User: The target is nodulation protein A from Rhizobium tropici, and the binder is a nanobody.

Target sequence: MRSKVRWRLCWENELELAEHIELADFFRMTYGPTGPFNAKPFEGSRSWAGARPELRLIAYDANGVAAHLGLLRRFIKIGAIDQLVGELGLYGVRPDLEGLGIGHSVHAMLPVFGELAVPFAFGTVRPALQKHIERFGRYGPVTILSGIRVSSTLPEARLDKPPTRIDDALVIVLPIGRSISDWPAGTVIDRNGPEL

Starting nanobody: DVQLVESGGGLVQAGGSLRLSCAASGFTYETLIEYWGRQAPGKGREWVSDIDVKSGSTYYASSVKGRFTISRDNAKNTLYLQMNNLKPEDTALYYCVKFSKVNKYDLLDVWGQGTQVTVSS

Where do they meet?

Reply: The site spans the target's N-terminal strand, S3 to L9, a loop and helices from D96 to E115, and a patch at R138 and Y139. The nanobody's CDR3 pairs with the strand, backbone to backbone. Numbering is sequential along each chain, without an antibody scheme. Every structure and binding effect here is computed, not measured. Each design is compared with the baseline, the best so far.

User: Rate K101R+V102L: helps, hurts, or neutral?

Reply: It helps predicted binding and becomes the baseline. In CDR3, K101 has no lasting partner, whereas arginine rests against target P111. V102 grazes target R6, and leucine makes no stable contact. Arginine's reach may explain the gain, but neither swap is tested alone.

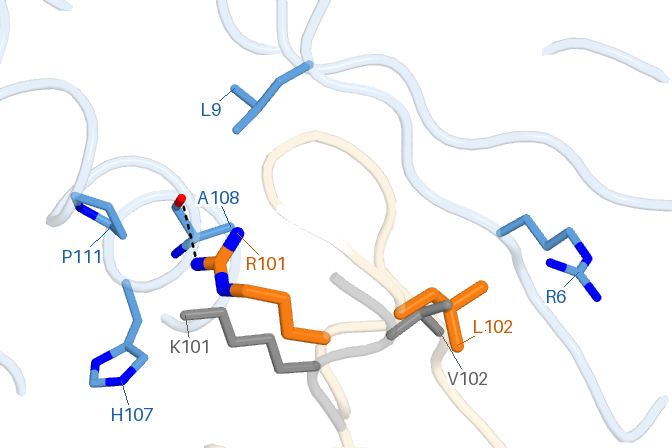
K101R+V102L near target R6 and P111, with old side chains gray, new ones orange and target residues blue. Dashes in these pictures mark polar contacts in a single prediction; some don't hold up in repeat predictions, and the text doesn't count them.

User: Does Y105I+D106E+D109Y make a better or a worse binder?

Reply: Neither; predicted binding stays comparable, and the baseline stands. Along CDR3, isoleucine preserves tyrosine's backbone bond and packing with target L9, while the longer glutamate reaches a salt bridge with target R6. Y109 trades aspartate's hydrogen bond to target W7 for packing against W7, G101 and I102. The added contacts bring no net benefit.

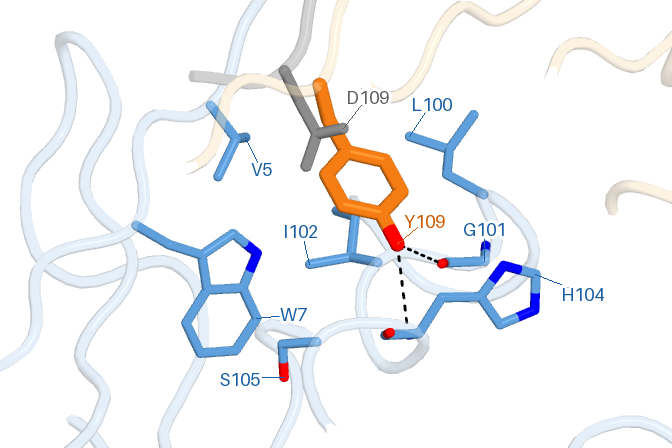
D109Y among target V5, W7, G101 and I102.

User: How does D52F+K104R affect the thermodynamic favourability of binding?

Reply: It is essentially unaffected in the prediction, so neither swap is kept. In CDR2, D52 only brushes target H107, while phenylalanine lies against H107, R138 and Y139. In CDR3, arginine retains lysine's positive charge and its salt bridge to target E115. The contacts leave unclear why the extra packing yields nothing.

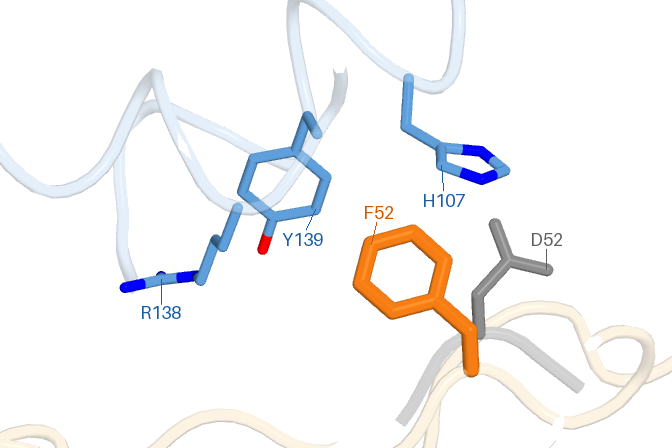
D52F beside target H107, R138 and Y139.

User: Is F99L+K104R+D106E likely to make the binder stickier?

Reply: Yes, it is predicted to be stickier, and all three CDR3 swaps enter the baseline. Leucine replaces phenylalanine against target H104, arginine keeps the bridge to target E115, and glutamate bridges to target R6, where aspartate only skims the strand. Binder L107 also gains packing with target S105 and M109. Better fit and longer reach may both contribute.

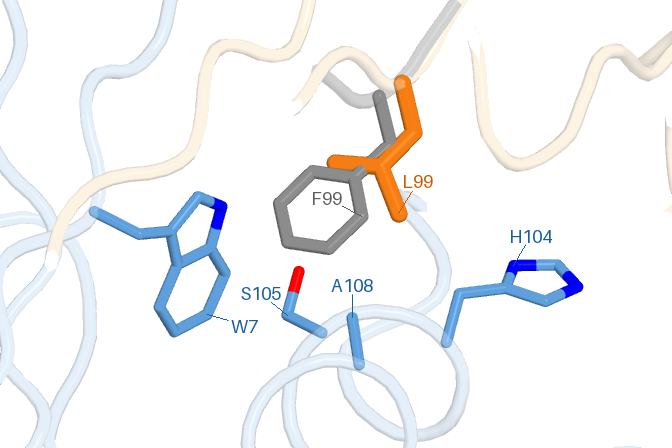
F99L near target W7, H104 and S105.

User: Does L99V+L108D help, hurt, or do neither?

Reply: It hurts predicted binding badly and is dropped. The shorter valine nearly loses touch with target H104. D108 forms salt bridges with target K4 and R6, which leucine only grazes, but binder Y35 and R45 lose hydrogen bonds to the target backbone. The new charge pairs apparently cannot offset those losses.

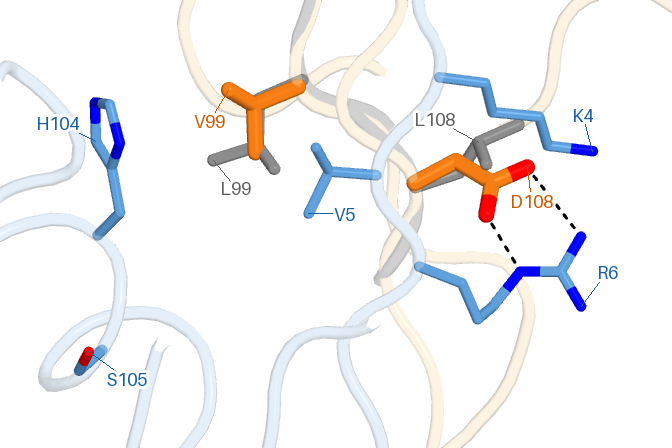
L99V+L108D with target K4, R6 and H104.

User: Is the binder better or worse with D50N+D109Y?

Reply: Worse, by prediction, so the baseline holds. In CDR2, D50 hydrogen-bonds to target H104 and pairs with R138; neutral asparagine gives up both and leans on Y139. Binder Y109 exchanges aspartate's bond to target W7 for contacts along L100 to I102. Binder I33, Y35 and L99 all lose packing with target H104, a plausible cost.

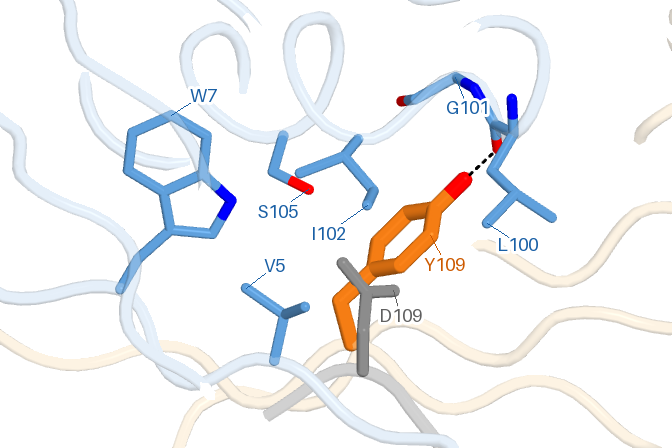
D109Y beside target W7, L100, G101 and I102.

User: What happens to the favourability of binding with I33S+L99Q?

Reply: It falls sharply in the prediction, and the baseline stays. I33 in CDR1 and L99 in CDR3 both press against target H104. Serine leaves that ring and merely brushes target H107, while glutamine hydrogen-bonds to the ring. This suggests that a polar bond is a poor substitute for nonpolar cover here.

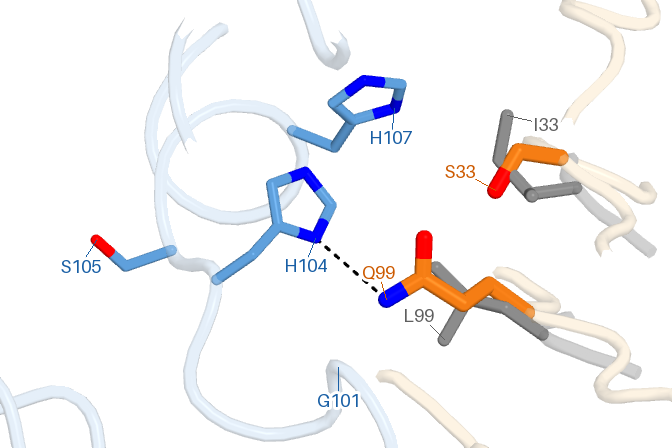
I33S+L99Q around target H104 and H107.

User: Should R104S+Y105M make the binder stickier?

Reply: No, it is predicted to be slightly less sticky and is set aside. Short, uncharged serine loses arginine's salt bridge to target E115. Methionine keeps tyrosine's contacts with target L9, but not V112. These side-chain contacts seem to contribute modestly.

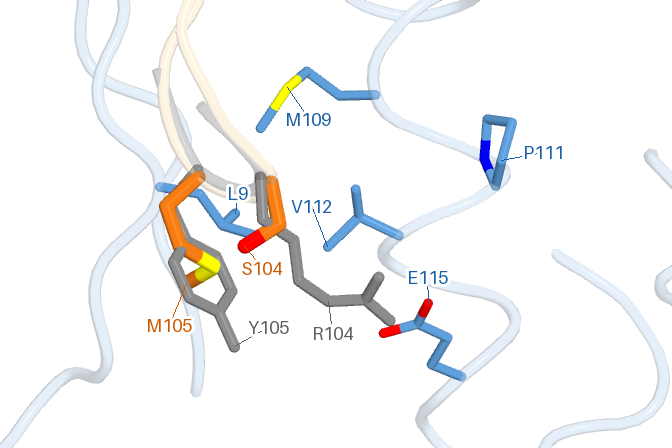
R104S+Y105M near target L9, V112 and E115.

User: How would you rate L107I alone?

Reply: It hurts modelled binding, so leucine stays. This CDR3 leucine sits between the target's strand and helix, touching W7, S105, A108 and M109. Isoleucine keeps the backbone bond to W7 but loses packing with W7 and A108. Since the two are equal in size, branching next to the backbone probably fits less well.

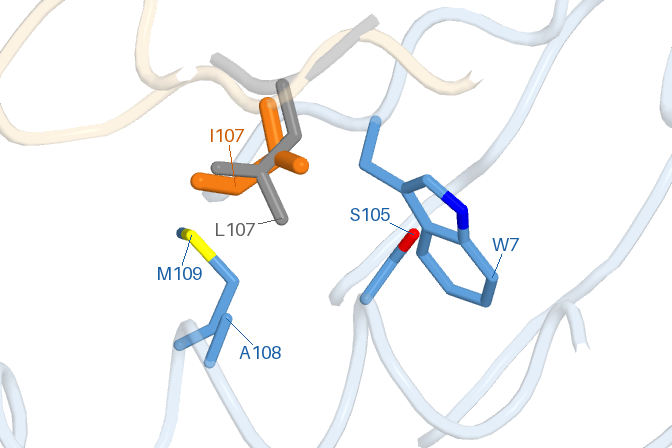
L107I among target W7, S105, A108 and M109.

User: Does R101I+L107T give a better or a worse binder?

Reply: A far worse one, as computed, and neither swap is kept. Isoleucine cannot make arginine's hydrogen bond to the backbone of target A108. Threonine bonds to target S105 but surrenders leucine's packing, probably leaving a largely nonpolar space poorly filled.

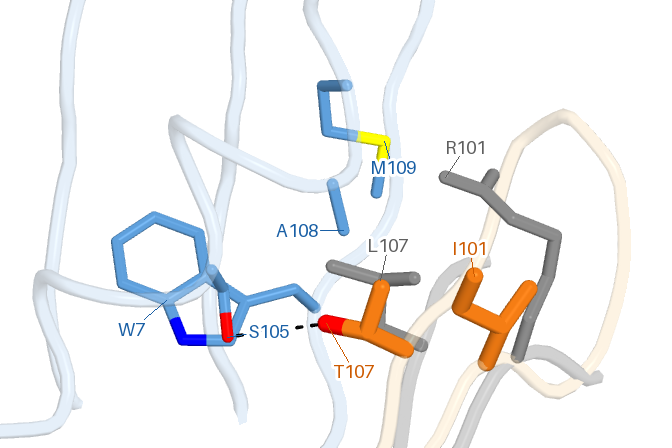
R101I+L107T with target W7, S105 and A108.

User: How does binding favourability respond to L99S+R104H+L107N?

Reply: It is predicted to drop steeply, leaving the baseline in place. The swaps remove the leucines facing target H104 and W7, and the arginine paired with target E115. No reliable binding arrangement emerges, so new contacts cannot be interpreted. Lost hydrophobic packing is a reasonable guess.

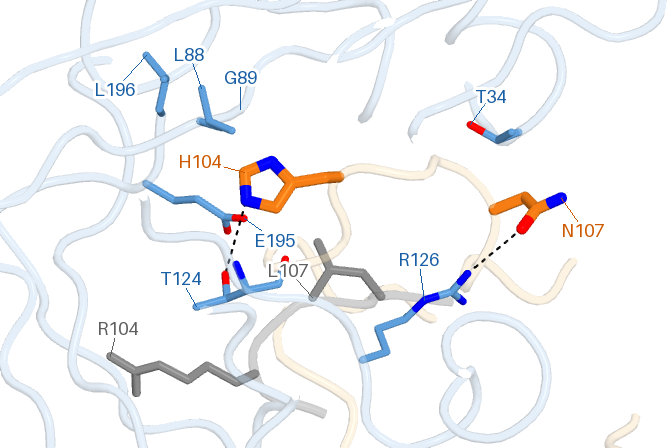
R104H+L107N, with the old binder overlaid on the new pose, near target T34, L88 and R126.

User: Is D52F by itself likely to add stickiness?

Reply: Yes, the design is predicted to be stickier and becomes the baseline. Aspartate has no consistent partner, whereas phenylalanine meets target H107 and Y139, and binder R104 gains packing with target V112. Contact between aromatic rings plausibly helps. The same swap is neutral alongside K104R on an earlier baseline, so its value seems to depend on context.

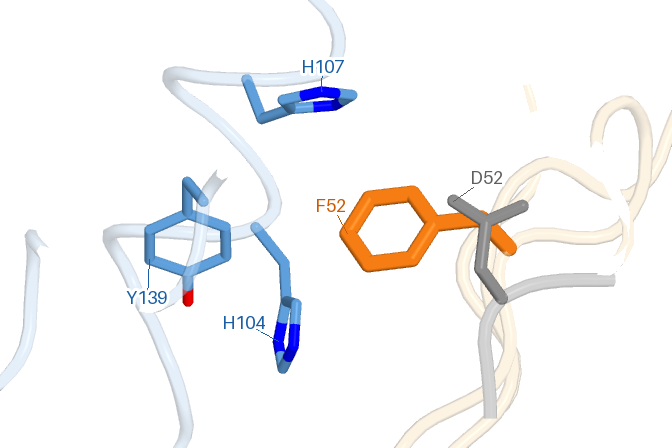
D52F near target H104, H107 and Y139.

User: Rate F52Y+D109M: helpful, harmful, or neutral?

Reply: Helpful, by prediction, and both swaps carry forward. Tyrosine touches the target more lightly than phenylalanine. Methionine loses aspartate's bond to target W7 but keeps the backbone pairing and packing with V5. Binder Y35 and R45 gain packing with target L100 and G99, respectively. Removing a charge from nonpolar surroundings may help, though the swaps are not separated.

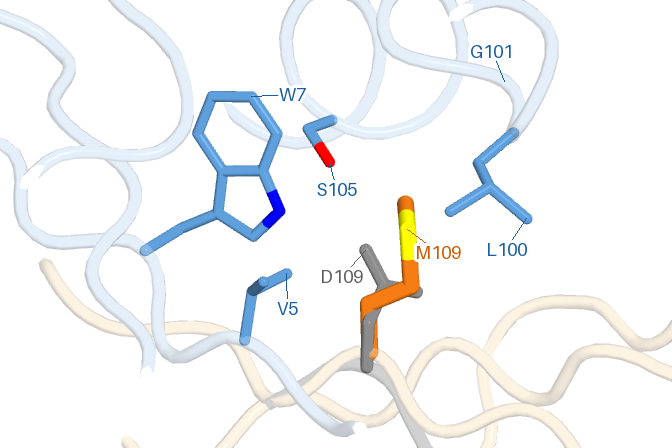
D109M among target V5, W7 and L100.

User: Is the binder better or worse for L108M?

Reply: Neither; computed binding is comparable, and leucine stays. It lies against target K4, while methionine only skims K4 and V5. Binder E106 loses its bridge to target R6 as binder D1 gains one to target R2, so the changes may cancel.

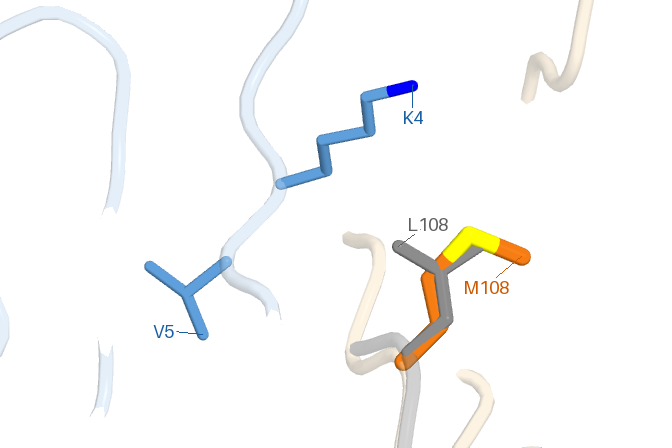
L108M beside target K4 and V5.

User: How does Y29G+S55T+S100N affect binding favourability?

Reply: It is predicted to stay about level, and the baseline is unchanged. These positions, in CDR1, CDR2 and CDR3 respectively, make no sustained target contact before or after, which probably explains their tolerance.

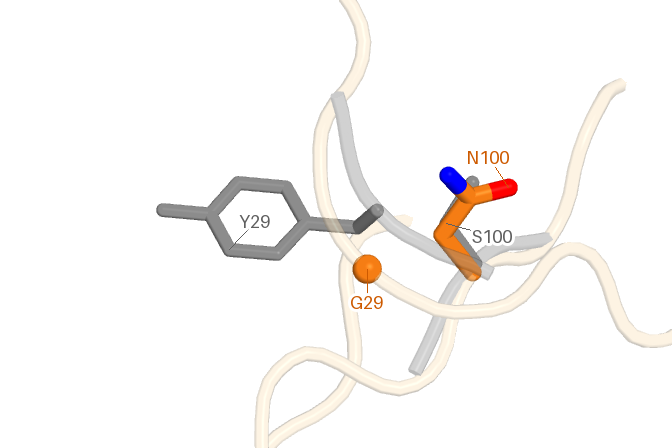
Y29G+S100N, with no target residue near enough to draw.

User: Would R104K+L107F+M109D make the binder stickier?

Reply: No, expected stickiness is about the same, so the baseline remains. Lysine loses arginine's contacts with target V112 and E115. Phenylalanine retains leucine's packing with target W7 and M109, though not S105 or A108. Aspartate trades methionine's packing with target V5 for hydrogen bonds to W7 and S105. A large hydrophobe seems tolerable at binder position 107, at least in this combination.

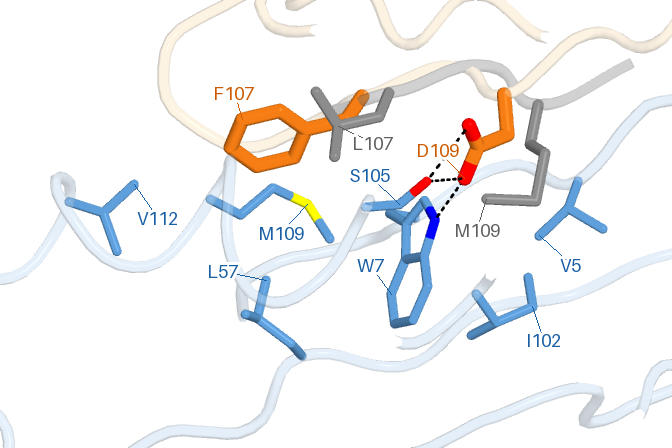
L107F+M109D with target V5, W7, S105 and M109.

User: Does Y59V+R101M+M109Q help or hurt?

Reply: It hurts predicted binding and is not kept. Position 59 in CDR2 has little target contact either way. Methionine loses arginine's bond to the backbone of target A108. Glutamine gives up packing with target V5 for hydrogen bonds to W7, S105, L100 and G101. These may not repay the cost of taking a polar group out of water.

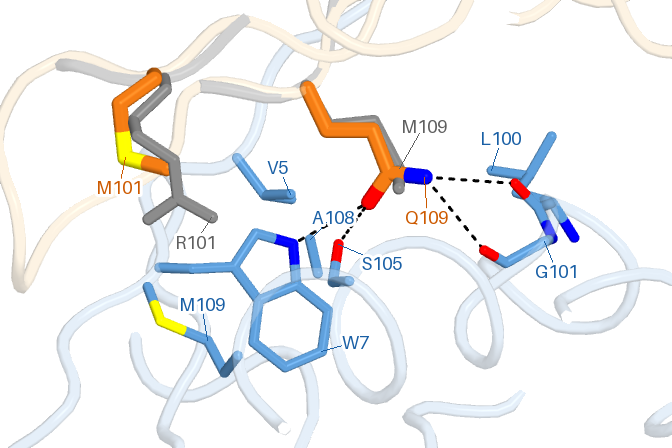
R101M+M109Q near target V5, W7, S105 and A108.

User: Does Y29G+K54S+M109Y turn this into a better or a worse binder?

Reply: A much worse binder in the prediction, so the baseline stands. Binder positions 29 and 54 have no stable target contact either way. Tyrosine shifts methionine's packing from target V5 to L100, G101 and I102, while binder L99 loses target H104. The ring may disturb neighbouring contacts, although an earlier design tolerates it in place of aspartate.

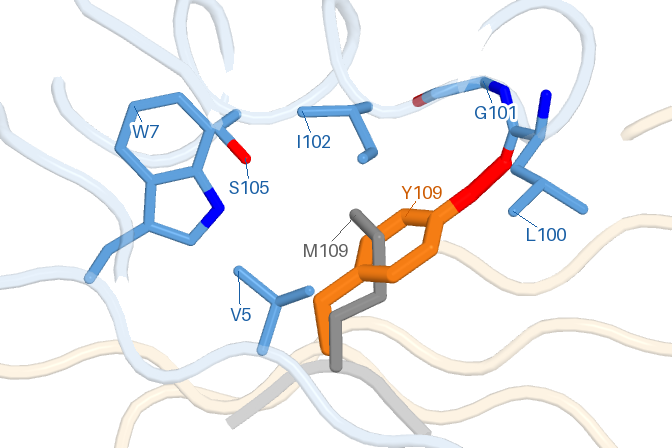
M109Y among target V5, L100, G101 and I102.

User: What does L102V+M109D do to binding favourability?

Reply: It goes down, as modelled, and neither swap is kept. Valine only grazes target R6, where leucine rests in this baseline. Aspartate bonds to target W7 but loses packing with V5, and binder Y35, R45 and Y95 all lose packing with target L100. Reduced nonpolar contact is a likely cause.

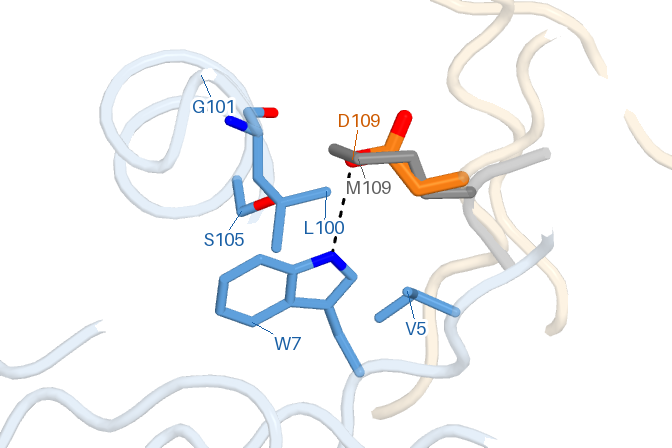
M109D beside target V5, W7 and L100.

User: Which design comes out best overall?

Reply: The one carrying D52Y+F99L+K101R+V102L+K104R+D106E+D109M. Its predicted binding is far better than the starting nanobody's, and its interface is modelled with confidence.

Its sequence: DVQLVESGGGLVQAGGSLRLSCAASGFTYETLIEYWGRQAPGKGREWVSDIYVKSGSTYYASSVKGRFTISRDNAKNTLYLQMNNLKPEDTALYYCVKLSRLNRYELLMVWGQGTQVTVSS

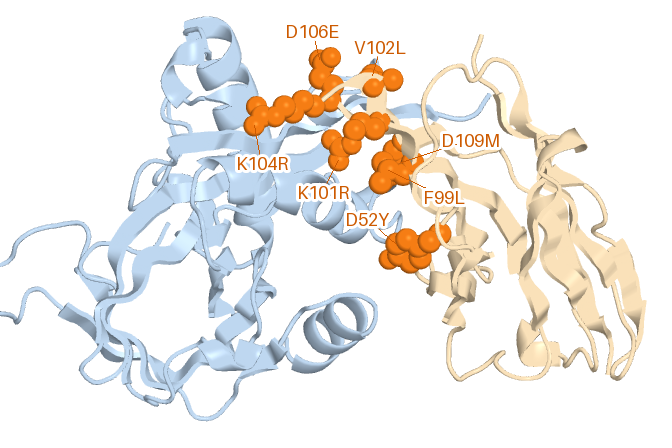
The whole final complex, with the target pale blue, the binder pale orange and side chains that differ from the start as orange spheres.

User: What does this target want from a binder?

Reply: The predictions favour a CDR3 whose positions 105, 107 and 109 pair through their backbones with target L9, W7 and V5. Leucine suits 107, where even isoleucine does worse. Leucine at 99 and isoleucine at 33 cover target H104, and methionine suits 109, though that evidence comes from combined swaps.

Around this core, the favoured design surrounds target L100 with binder Y35, R45, Y95 and W111. It pairs binder R104 with target E115 and binder E106 with target R6, while binder R101 bonds to the backbone of target A108. An aromatic residue at binder position 52 can help near target Y139.

The predictions argue against small or polar residues at binder positions 33, 99 and 107, and for caution with tyrosine at 109 or removing the charge at 50. Designs that gain hydrogen bonds or salt bridges at the expense of close nonpolar packing generally fare worse.